The target is a gliding motility-associated C-terminal domain-containing protein from Flavobacteriaceae.

Target sequence: MGCIIQRGISPNNDGENDSFDLSAYDVRRLVIFNRYGTEVYSRNNYVNEWFGQDSSGNELTDATYFYVITTNDGKEITGWIYVNR

Starting nanobody, numbered sequentially along the chain: QVQLVESGGGLVQAGGSLTLSCVASGRTDDSLVMGWFRQAPGKEREFVAAIVLPIRRTNYADSVKGRFTISRDDAKNTVYLQMNSLKPEETAVYYCAASDEPIELSDRDEYDYWGQGTQVTVSS

Co-folded model of the target and the binder:
Amino acid sequence: MGCIIQRGISPNNDGENDSFDLSAYDVRRLVIFNRYGTEVYSRNNYVNEWFGQDSSGNELTDATYFYVITTNDGKEITGWIYVNR
Amino acid sequence: QVQLVESGGGLVQAGGSLTLSCVASGRTDDSLVMGWFRQAPGKEREFVAAIVLPIRRTNYADSVKGRFTISRDDAKNTVYLQMNSLKPEETAVYYCAASDEPIELSDRDEYDYWGQGTQVTVSS
């Protein structure tokens, strides 16, 4: 059975949907892109710590972002996620 | 709904080149992934290449890396598959596919929209 990946996060510190939860996957690398294809965040061995910040820790604007997940078995999963505070 | 129409198939000599086109219509601003699969007689449909939009990240089956190129023309809403150095075993019906949902790129069961296919025949 396939796992469900969130279509949005709302990182407003209310304890709900604050981070991008990939705990169902064995993630080797997560990369987040803006709509222009610019990498805004990446993490090797991701452990659910993306709350809509860029690599410097600054808040990204509310928008749709695009992810690429590489799993440890070499599969590549892509999708989009909306950030809305 | 997305409609996909392939073109560009035909007969080509081994070692030759061919470009396939896939025109998408309908609700196309929602498509996240467009890709190509192929099905040889008596075999299952297999992954060839995909492009992730709008970021334009590409992925290829190992058997075609370095010989095939997937690309997108945004103005025409068309995805191309440039096939170089074709081999007789690449004779197949080539299908365009798309998804507007998060997917694993090589998994044909995750693509929701399919074209009717275009025949490529590579003669020895």
């Amino acid at each position: 059975m396939g796992c469900i990946i969130q279509r949005g996060i709302s990182p407003n510190n209310d304890g709900e949907n604050d981070s991008f939860d990939l705990s169902a996957y064995d993630v080797r690398r997560l990369v987040i892109f803006n709509r222009y294809g610019t990498e805004v965040y990446s993490r090797n061995n991701y452990v659910n710590e993306w709350f809509g910040q860029d690599s410097s820790g600054n808040e990204l604007t509310d928008a749709t972002y695009f992810y690429v997940i590489t799993t440890n078995d070499g599969k590549e999963i892509t999708g989009w996620i909306y950030v809305n505070r | 709904q997305v409609q996909l129409v392939e073109s560009g198939g035909g007969l080509v000599q081994a070692g030759g080149s061919l470009t396939l086109s896939c025109v998408a219509s309908g609700r196309t601003d929602d498509s996240l992934v467009m890709g190509w699969f192929r099905q040889a007689p008596g075999k299952e449909r297999e992954f060839v290449a995909a492009i992730v939009l709008p970021i334009r990240r590409t992925n290829y089956a190992d058997s075609v890396k370095g010989r095939f190129t997937i690309s997108r023309d945004d103005a025409k809403n068309t995805v191309y598959l440039q096939m170089n150095s074709l081999k007789p075993e690449e004779t197949a019906v080539y299908y365009c596919a798309a998804s507007d949902e998060p997917i694993e790129l090589s998994d044909r069961d995750e693509y929701d929209y399919w074209g009717q296919g275009t025949q490529v025949t590579v003669s020895s």

All structures and binding effects here are computed predictions that experiments would have to confirm.

## Glutamate at 54

Our parent sequence, the best design so far, is initially the starting nanobody. Its CDR2 residue Pro54 rests against the target's Phe66. If we change proline 54 to glutamate, is the candidate predicted to bind worse?

Yes, worse. No reliable binding arrangement emerges. A flexible, charged side chain probably suits the aromatic surface less well than proline's compact ring.

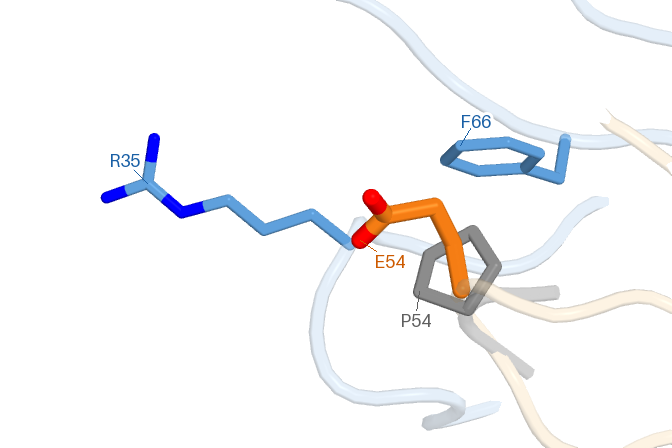
Proline 54 to glutamate near target Arg35 and Phe66, with the old side chain gray, the new one orange and target residues blue. These views use one predicted model apiece and draw its polar contacts as dashes; the text goes by what most predictions agree on, which may be fewer bonds.

## Phenylalanine at 52

Val52, also in CDR2, touches the target's Thr78. Does changing valine 52 to phenylalanine make a better or a worse predicted binder?

A worse one, whose position on the target is uncertain. The ring may be too large for the space valine fills.

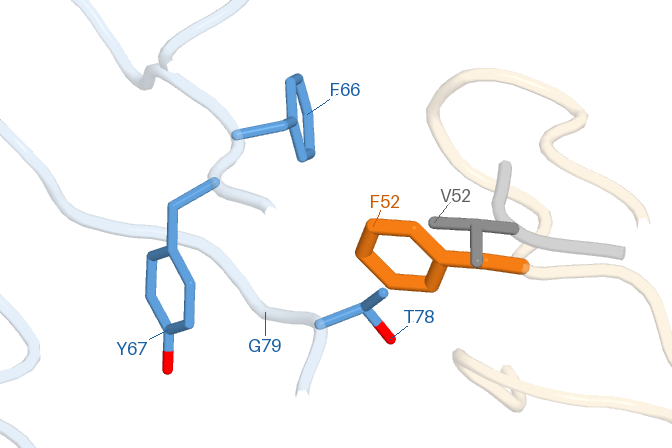
Valine 52 to phenylalanine, with target Phe66, Tyr67, Thr78 and Gly79.

## Tyrosine at 105

In CDR3, Leu105 forms a backbone-to-backbone hydrogen bond with target Glu76 and lies against Glu76 and Thr78. Does leucine 105 to tyrosine improve predicted binding?

No, it weakens it, leaving no dependable model of the complex. A long, flat ring may fit poorly where the two backbones meet.

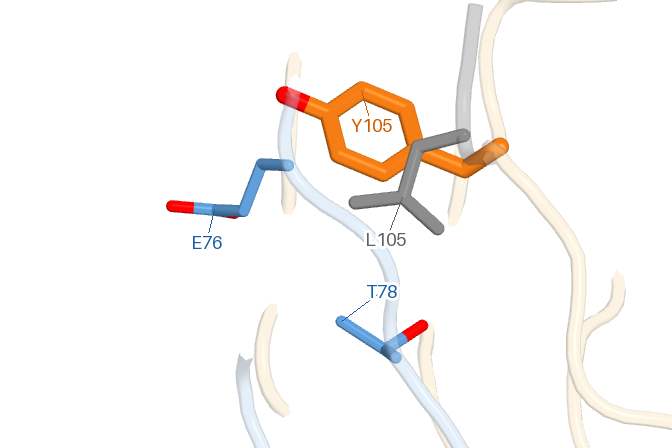
Leucine 105 to tyrosine beside target Glu76 and Thr78.

## Methionine at 57

Arg57 in CDR2 touches target Val68 and forms a salt bridge with Glu76. Would you keep or drop the replacement of arginine 57 with methionine?

Drop it; predicted binding suffers, and the binder finds no clear placement. Methionine offers a long nonpolar chain but cannot donate a hydrogen bond, which may matter beside Glu76.

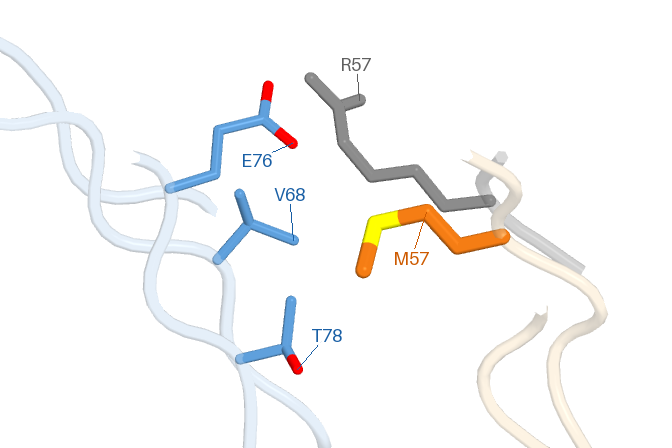
Arginine 57 to methionine, with target Val68, Glu76 and Thr78.

## Proline at 57

The parent sequence retains Arg57 and its contacts with target Val68 and Glu76. Is arginine 57 to proline expected to bind worse?

Yes, and its docking is unresolved. Proline offers Glu76 no polar partner and may also strain the binder's backbone.

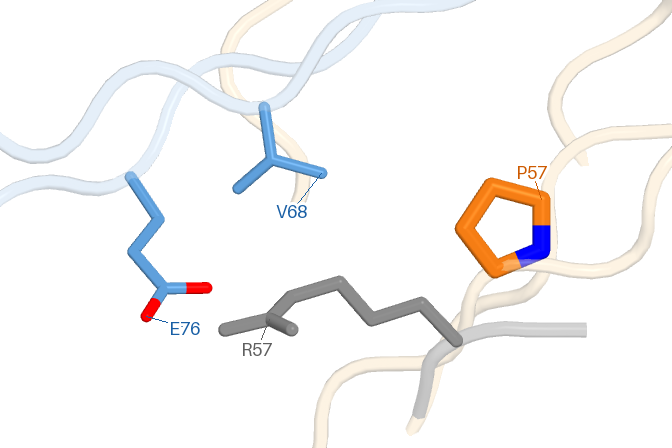
Arginine 57 to proline near target Val68 and Glu76.

## Serine at 57

Now change that same arginine 57 to serine. With a small polar group facing target Val68 and Glu76, is the predicted binder better or worse?

Worse, again without a trustworthy bound structure. Serine can donate a hydrogen bond but is probably too short to reach.

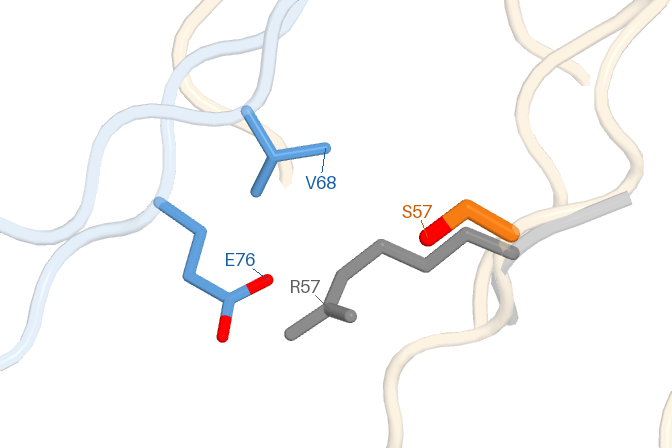
Arginine 57 to serine near target Val68 and Glu76.

## Tyrosine at 59

Asn59, at the end of CDR2, hydrogen-bonds to target Glu76. Does asparagine 59 to tyrosine make a better binder in the prediction?

Yes, a far better one, and it becomes the parent sequence. Tyr59 lies against target Val68 and Glu76, while the binder's Leu32 gains contact with Thr78. Arg57 gives up Val68 and its salt bridge, instead hydrogen-bonding to the backbone of target Gly37. The gain plausibly comes from the ring covering more of the strand surface, and the salt bridge appears dispensable once tyrosine is present.

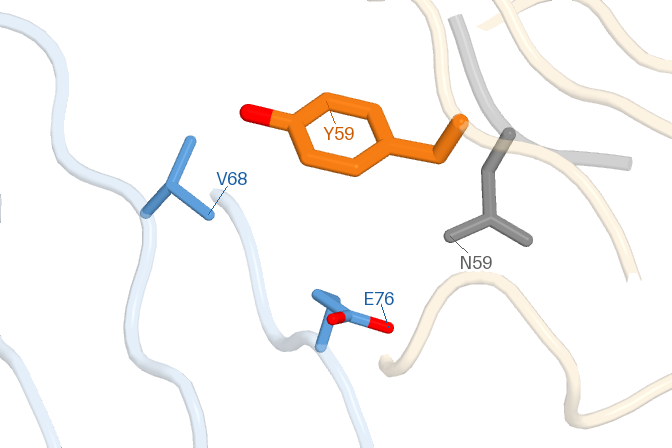
Asparagine 59 to tyrosine, with target Val68 and Glu76.

## Leucine at 54

In the new parent sequence, Pro54 still meets target Phe66. Would you keep proline 54 to leucine?

Drop it; modelled binding declines. Leucine maintains the Phe66 contact, but Arg57 loses its hydrogen bond to target Gly37. Since glutamate also fares worse here, proline may contribute loop shape as well as a nonpolar surface.

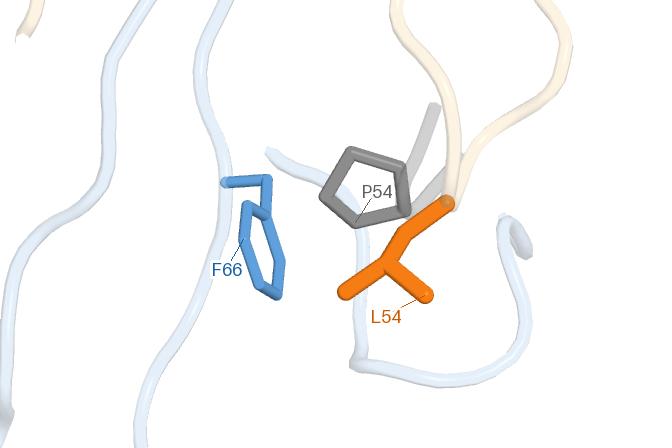
Proline 54 to leucine beside target Phe66.

## Aspartate at 104

Glu104 in CDR3 touches target Lys75 and Ile77 and, in this parent sequence, forms a salt bridge with Lys75. Will glutamate 104 to aspartate lower predicted affinity?

Yes, greatly. Aspartate still touches Lys75 but loses both the salt bridge and Ile77. The charge is unchanged, so the likely problem is a reach one carbon shorter.

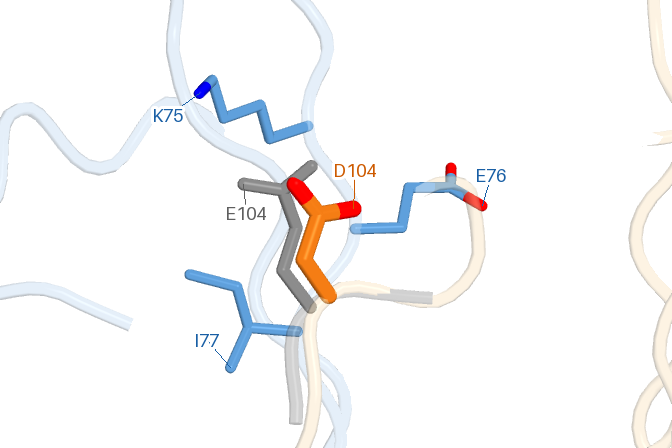
Glutamate 104 to aspartate, with target Lys75, Glu76 and Ile77.

## Tryptophan at 110

Glu110 in CDR3 contacts target Met1 and hydrogen-bonds to its backbone. Which way does glutamate 110 to tryptophan move predicted binding?

It gets worse. Tryptophan touches Met1 without making the hydrogen bond, and its extra surface apparently fails to compensate.

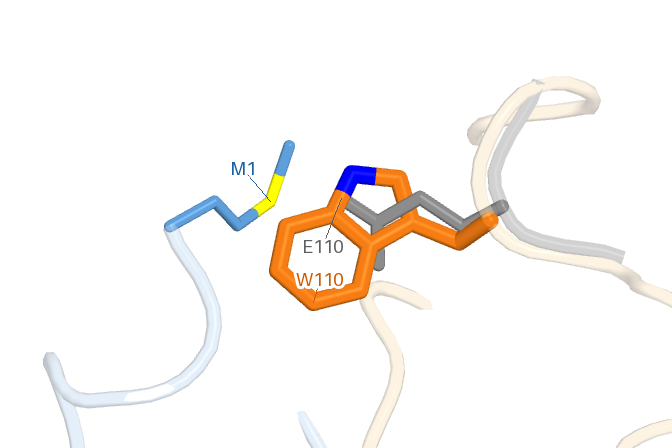
Glutamate 110 to tryptophan beside target Met1.

## Phenylalanine at 102

Pro102 in CDR3 sits against target Gly79 and Trp80. Does proline 102 to phenylalanine give a better predicted binder?

No, a far worse one, with no convincing bound arrangement. Glycine allows a close approach that a bulky ring may obstruct, and the loop also loses proline's rigidity.

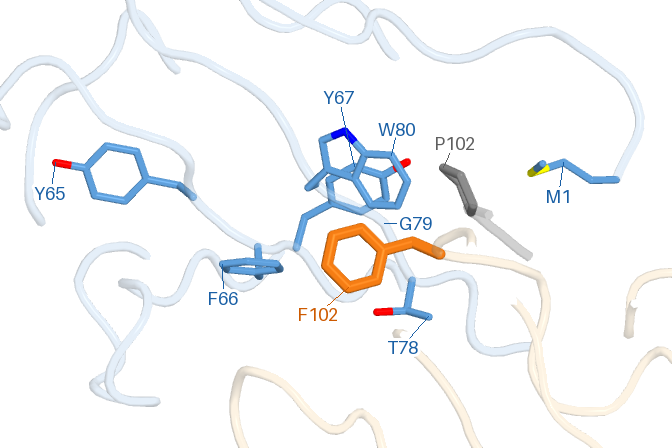
Proline 102 to phenylalanine, laid onto the parent sequence's pose, with target Met1, Phe66, Gly79 and Trp80.

## Alanine at 105

Leu105 still pairs its backbone with target Glu76 and covers Glu76 and Thr78. Should we keep leucine 105 to alanine?

We should drop it; predicted binding falls sharply and the complex becomes uncertain. Alanine has the same backbone groups, so leucine's side chain probably helps hold the pairing together.

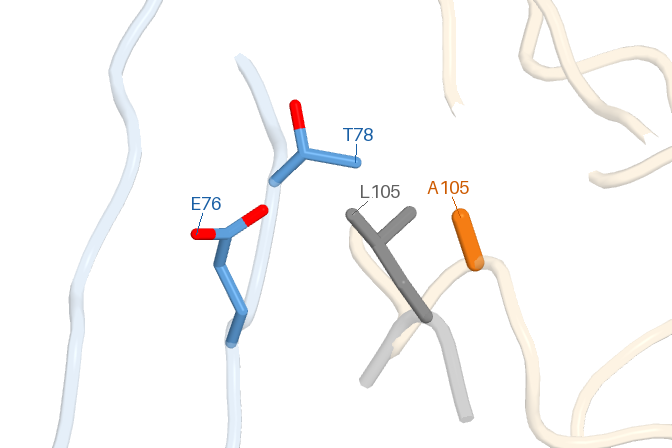
Leucine 105 to alanine beside target Glu76 and Thr78.

## Arginine at 103

Ile103 in CDR3 makes a backbone-to-backbone hydrogen bond with target Thr78. Is isoleucine 103 to arginine expected to bind worse?

Yes, far worse, with no settled placement. The backbone contact alone does not explain this, but isoleucine's branching favors an extended strand, which may support that bond.

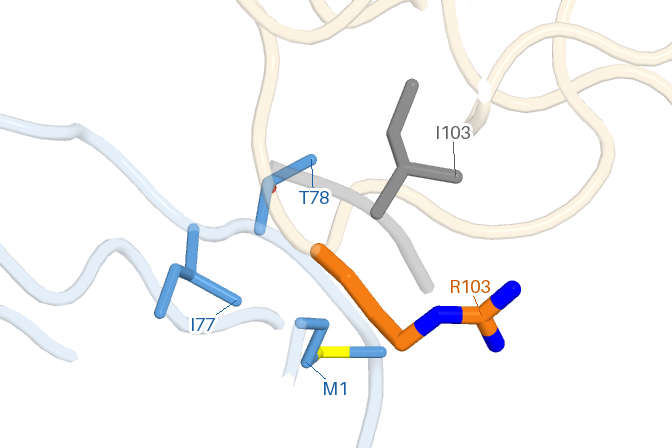
Isoleucine 103 to arginine, laid onto the parent sequence's pose, with target Met1, Ile77 and Thr78.

## Glutamine at 103

Take isoleucine 103 to glutamine instead, an uncharged replacement at the same backbone link to target Thr78. Is the modelled binder better or worse?

Far worse, and its orientation cannot be trusted. Arginine's charge is therefore unlikely to be the whole problem, since both replacements sacrifice a branched, nonpolar side chain.

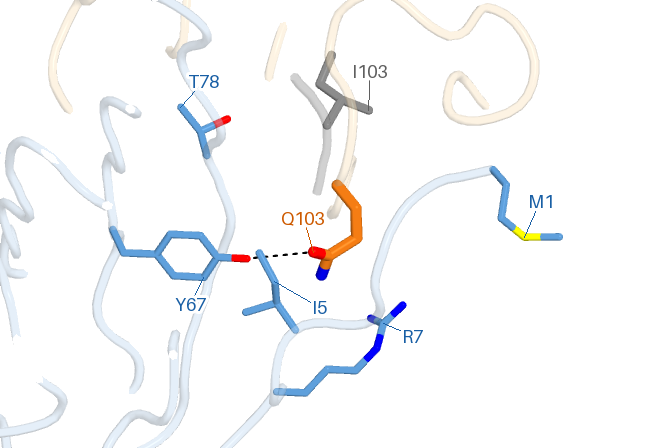
Isoleucine 103 to glutamine, with target Met1, Ile5, Arg7, Tyr67 and Thr78.

## Glutamine at 105

Leu105 remains against target Glu76 and Thr78. Does leucine 105 to glutamine, similar in size but polar, strengthen predicted binding?

No, it weakens it greatly, and no clear complex results. Alongside tyrosine and alanine, this suggests that the position needs both moderate size and nonpolar character.

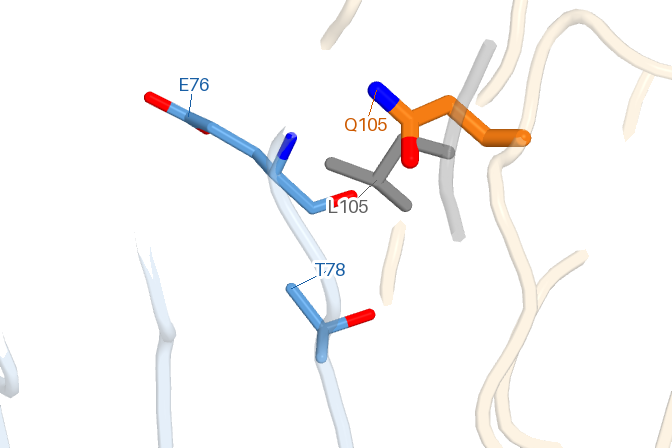
Leucine 105 to glutamine beside target Glu76 and Thr78.

## Histidine at 103

Isoleucine 103 to histidine puts a ring on the residue whose backbone bonds to target Thr78. Keep it or drop it?

Drop it; expected binding is far worse, and the docking is unreliable. Like arginine and glutamine, histidine is more polar and lacks isoleucine's branch next to the backbone. Either difference could be responsible.

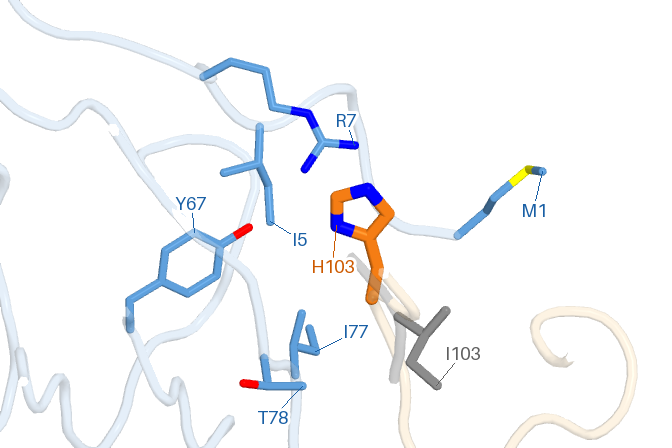
Isoleucine 103 to histidine, with target Met1, Ile5, Arg7, Tyr67, Ile77 and Thr78.

## Glycine at 56

Arg56 in CDR2 has no consistent contact with the target. Is arginine 56 to glycine predicted to bind worse?

No, better, and this candidate becomes the parent sequence, carrying Tyr59 with it. Gly56 makes no steady contact either, so contacts do not explain the gain. Glycine may let the loop turn more comfortably.

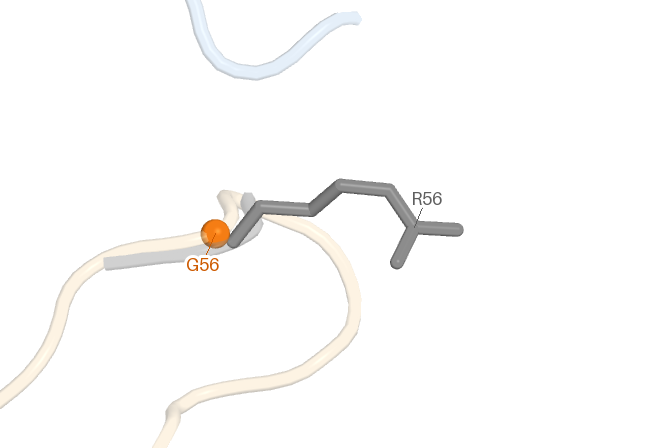
Arginine 56 to glycine, with no target residue close enough to be drawn.

## Histidine at 57

With Gly56 and Tyr59 in place, Arg57 now leans against target Phe33. Does arginine 57 to histidine make a better or a worse predicted binder?

A better one, and we carry it forward. His57 touches target Val68 and hydrogen-bonds to Glu76. Tyr59 releases Val68 and gains a hydrogen bond to the backbone of target Gly74.

Histidine seems to combine enough bulk for Val68 with a polar group that reaches Glu76, which methionine, proline and serine do not. Those were tried before the replacements at 56 and 59, however, so the comparison is imperfect.

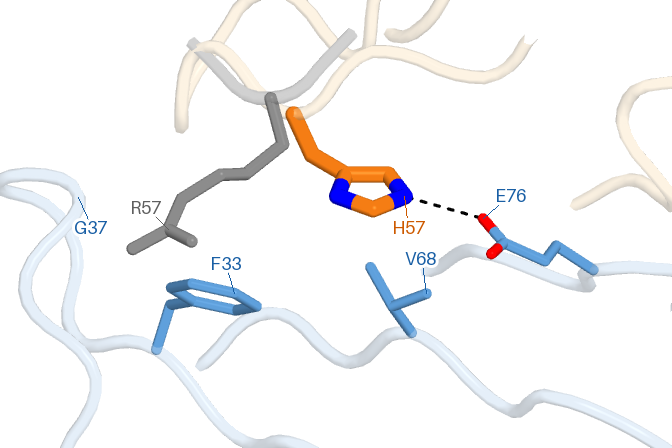
Arginine 57 to histidine, with target Phe33, Gly37, Val68 and Glu76.

## The resulting design

The best design combines asparagine 59 to tyrosine, arginine 56 to glycine and arginine 57 to histidine. It is predicted to bind far better than the starting nanobody, with a confidently modelled interface.

Final sequence: QVQLVESGGGLVQAGGSLTLSCVASGRTDDSLVMGWFRQAPGKEREFVAAIVLPIGHTYYADSVKGRFTISRDDAKNTVYLQMNSLKPEETAVYYCAASDEPIELSDRDEYDYWGQGTQVTVSS

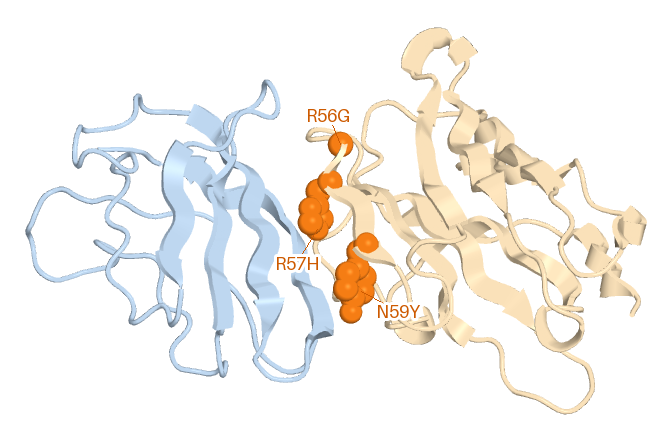
The final complex, with the target pale blue, the binder pale orange and side chains that differ from the start as orange spheres.

## What does this target want?

The predictions favor a CDR3 that pairs with the target's strand at Glu76 and Thr78, using branched, nonpolar Ile103 and Leu105. They also favor compact Pro102 against target Gly79 and Trp80, glutamate's reach at 104 for Lys75 and Ile77, and Glu110 as a hydrogen-bond acceptor for the backbone of Met1. The binder's Glu101 forms a salt bridge with target Arg7 in the final model, though its importance is untested.

Nonpolar Leu32, Val52, Pro54 and Ile55 cover the target's surface around Phe33, Phe66 and Thr78; of these, only 52 and 54 were varied. Beside them, the predictions favor glycine at 56 and rings that can hydrogen-bond at 57 and 59, facing target Val68, Gly74 and Glu76.

They disfavor bulky aromatics at 52, 102, 105 and 110, polar replacements at 103 and 105, shorter side chains at 104 and 105, and the loss of either proline.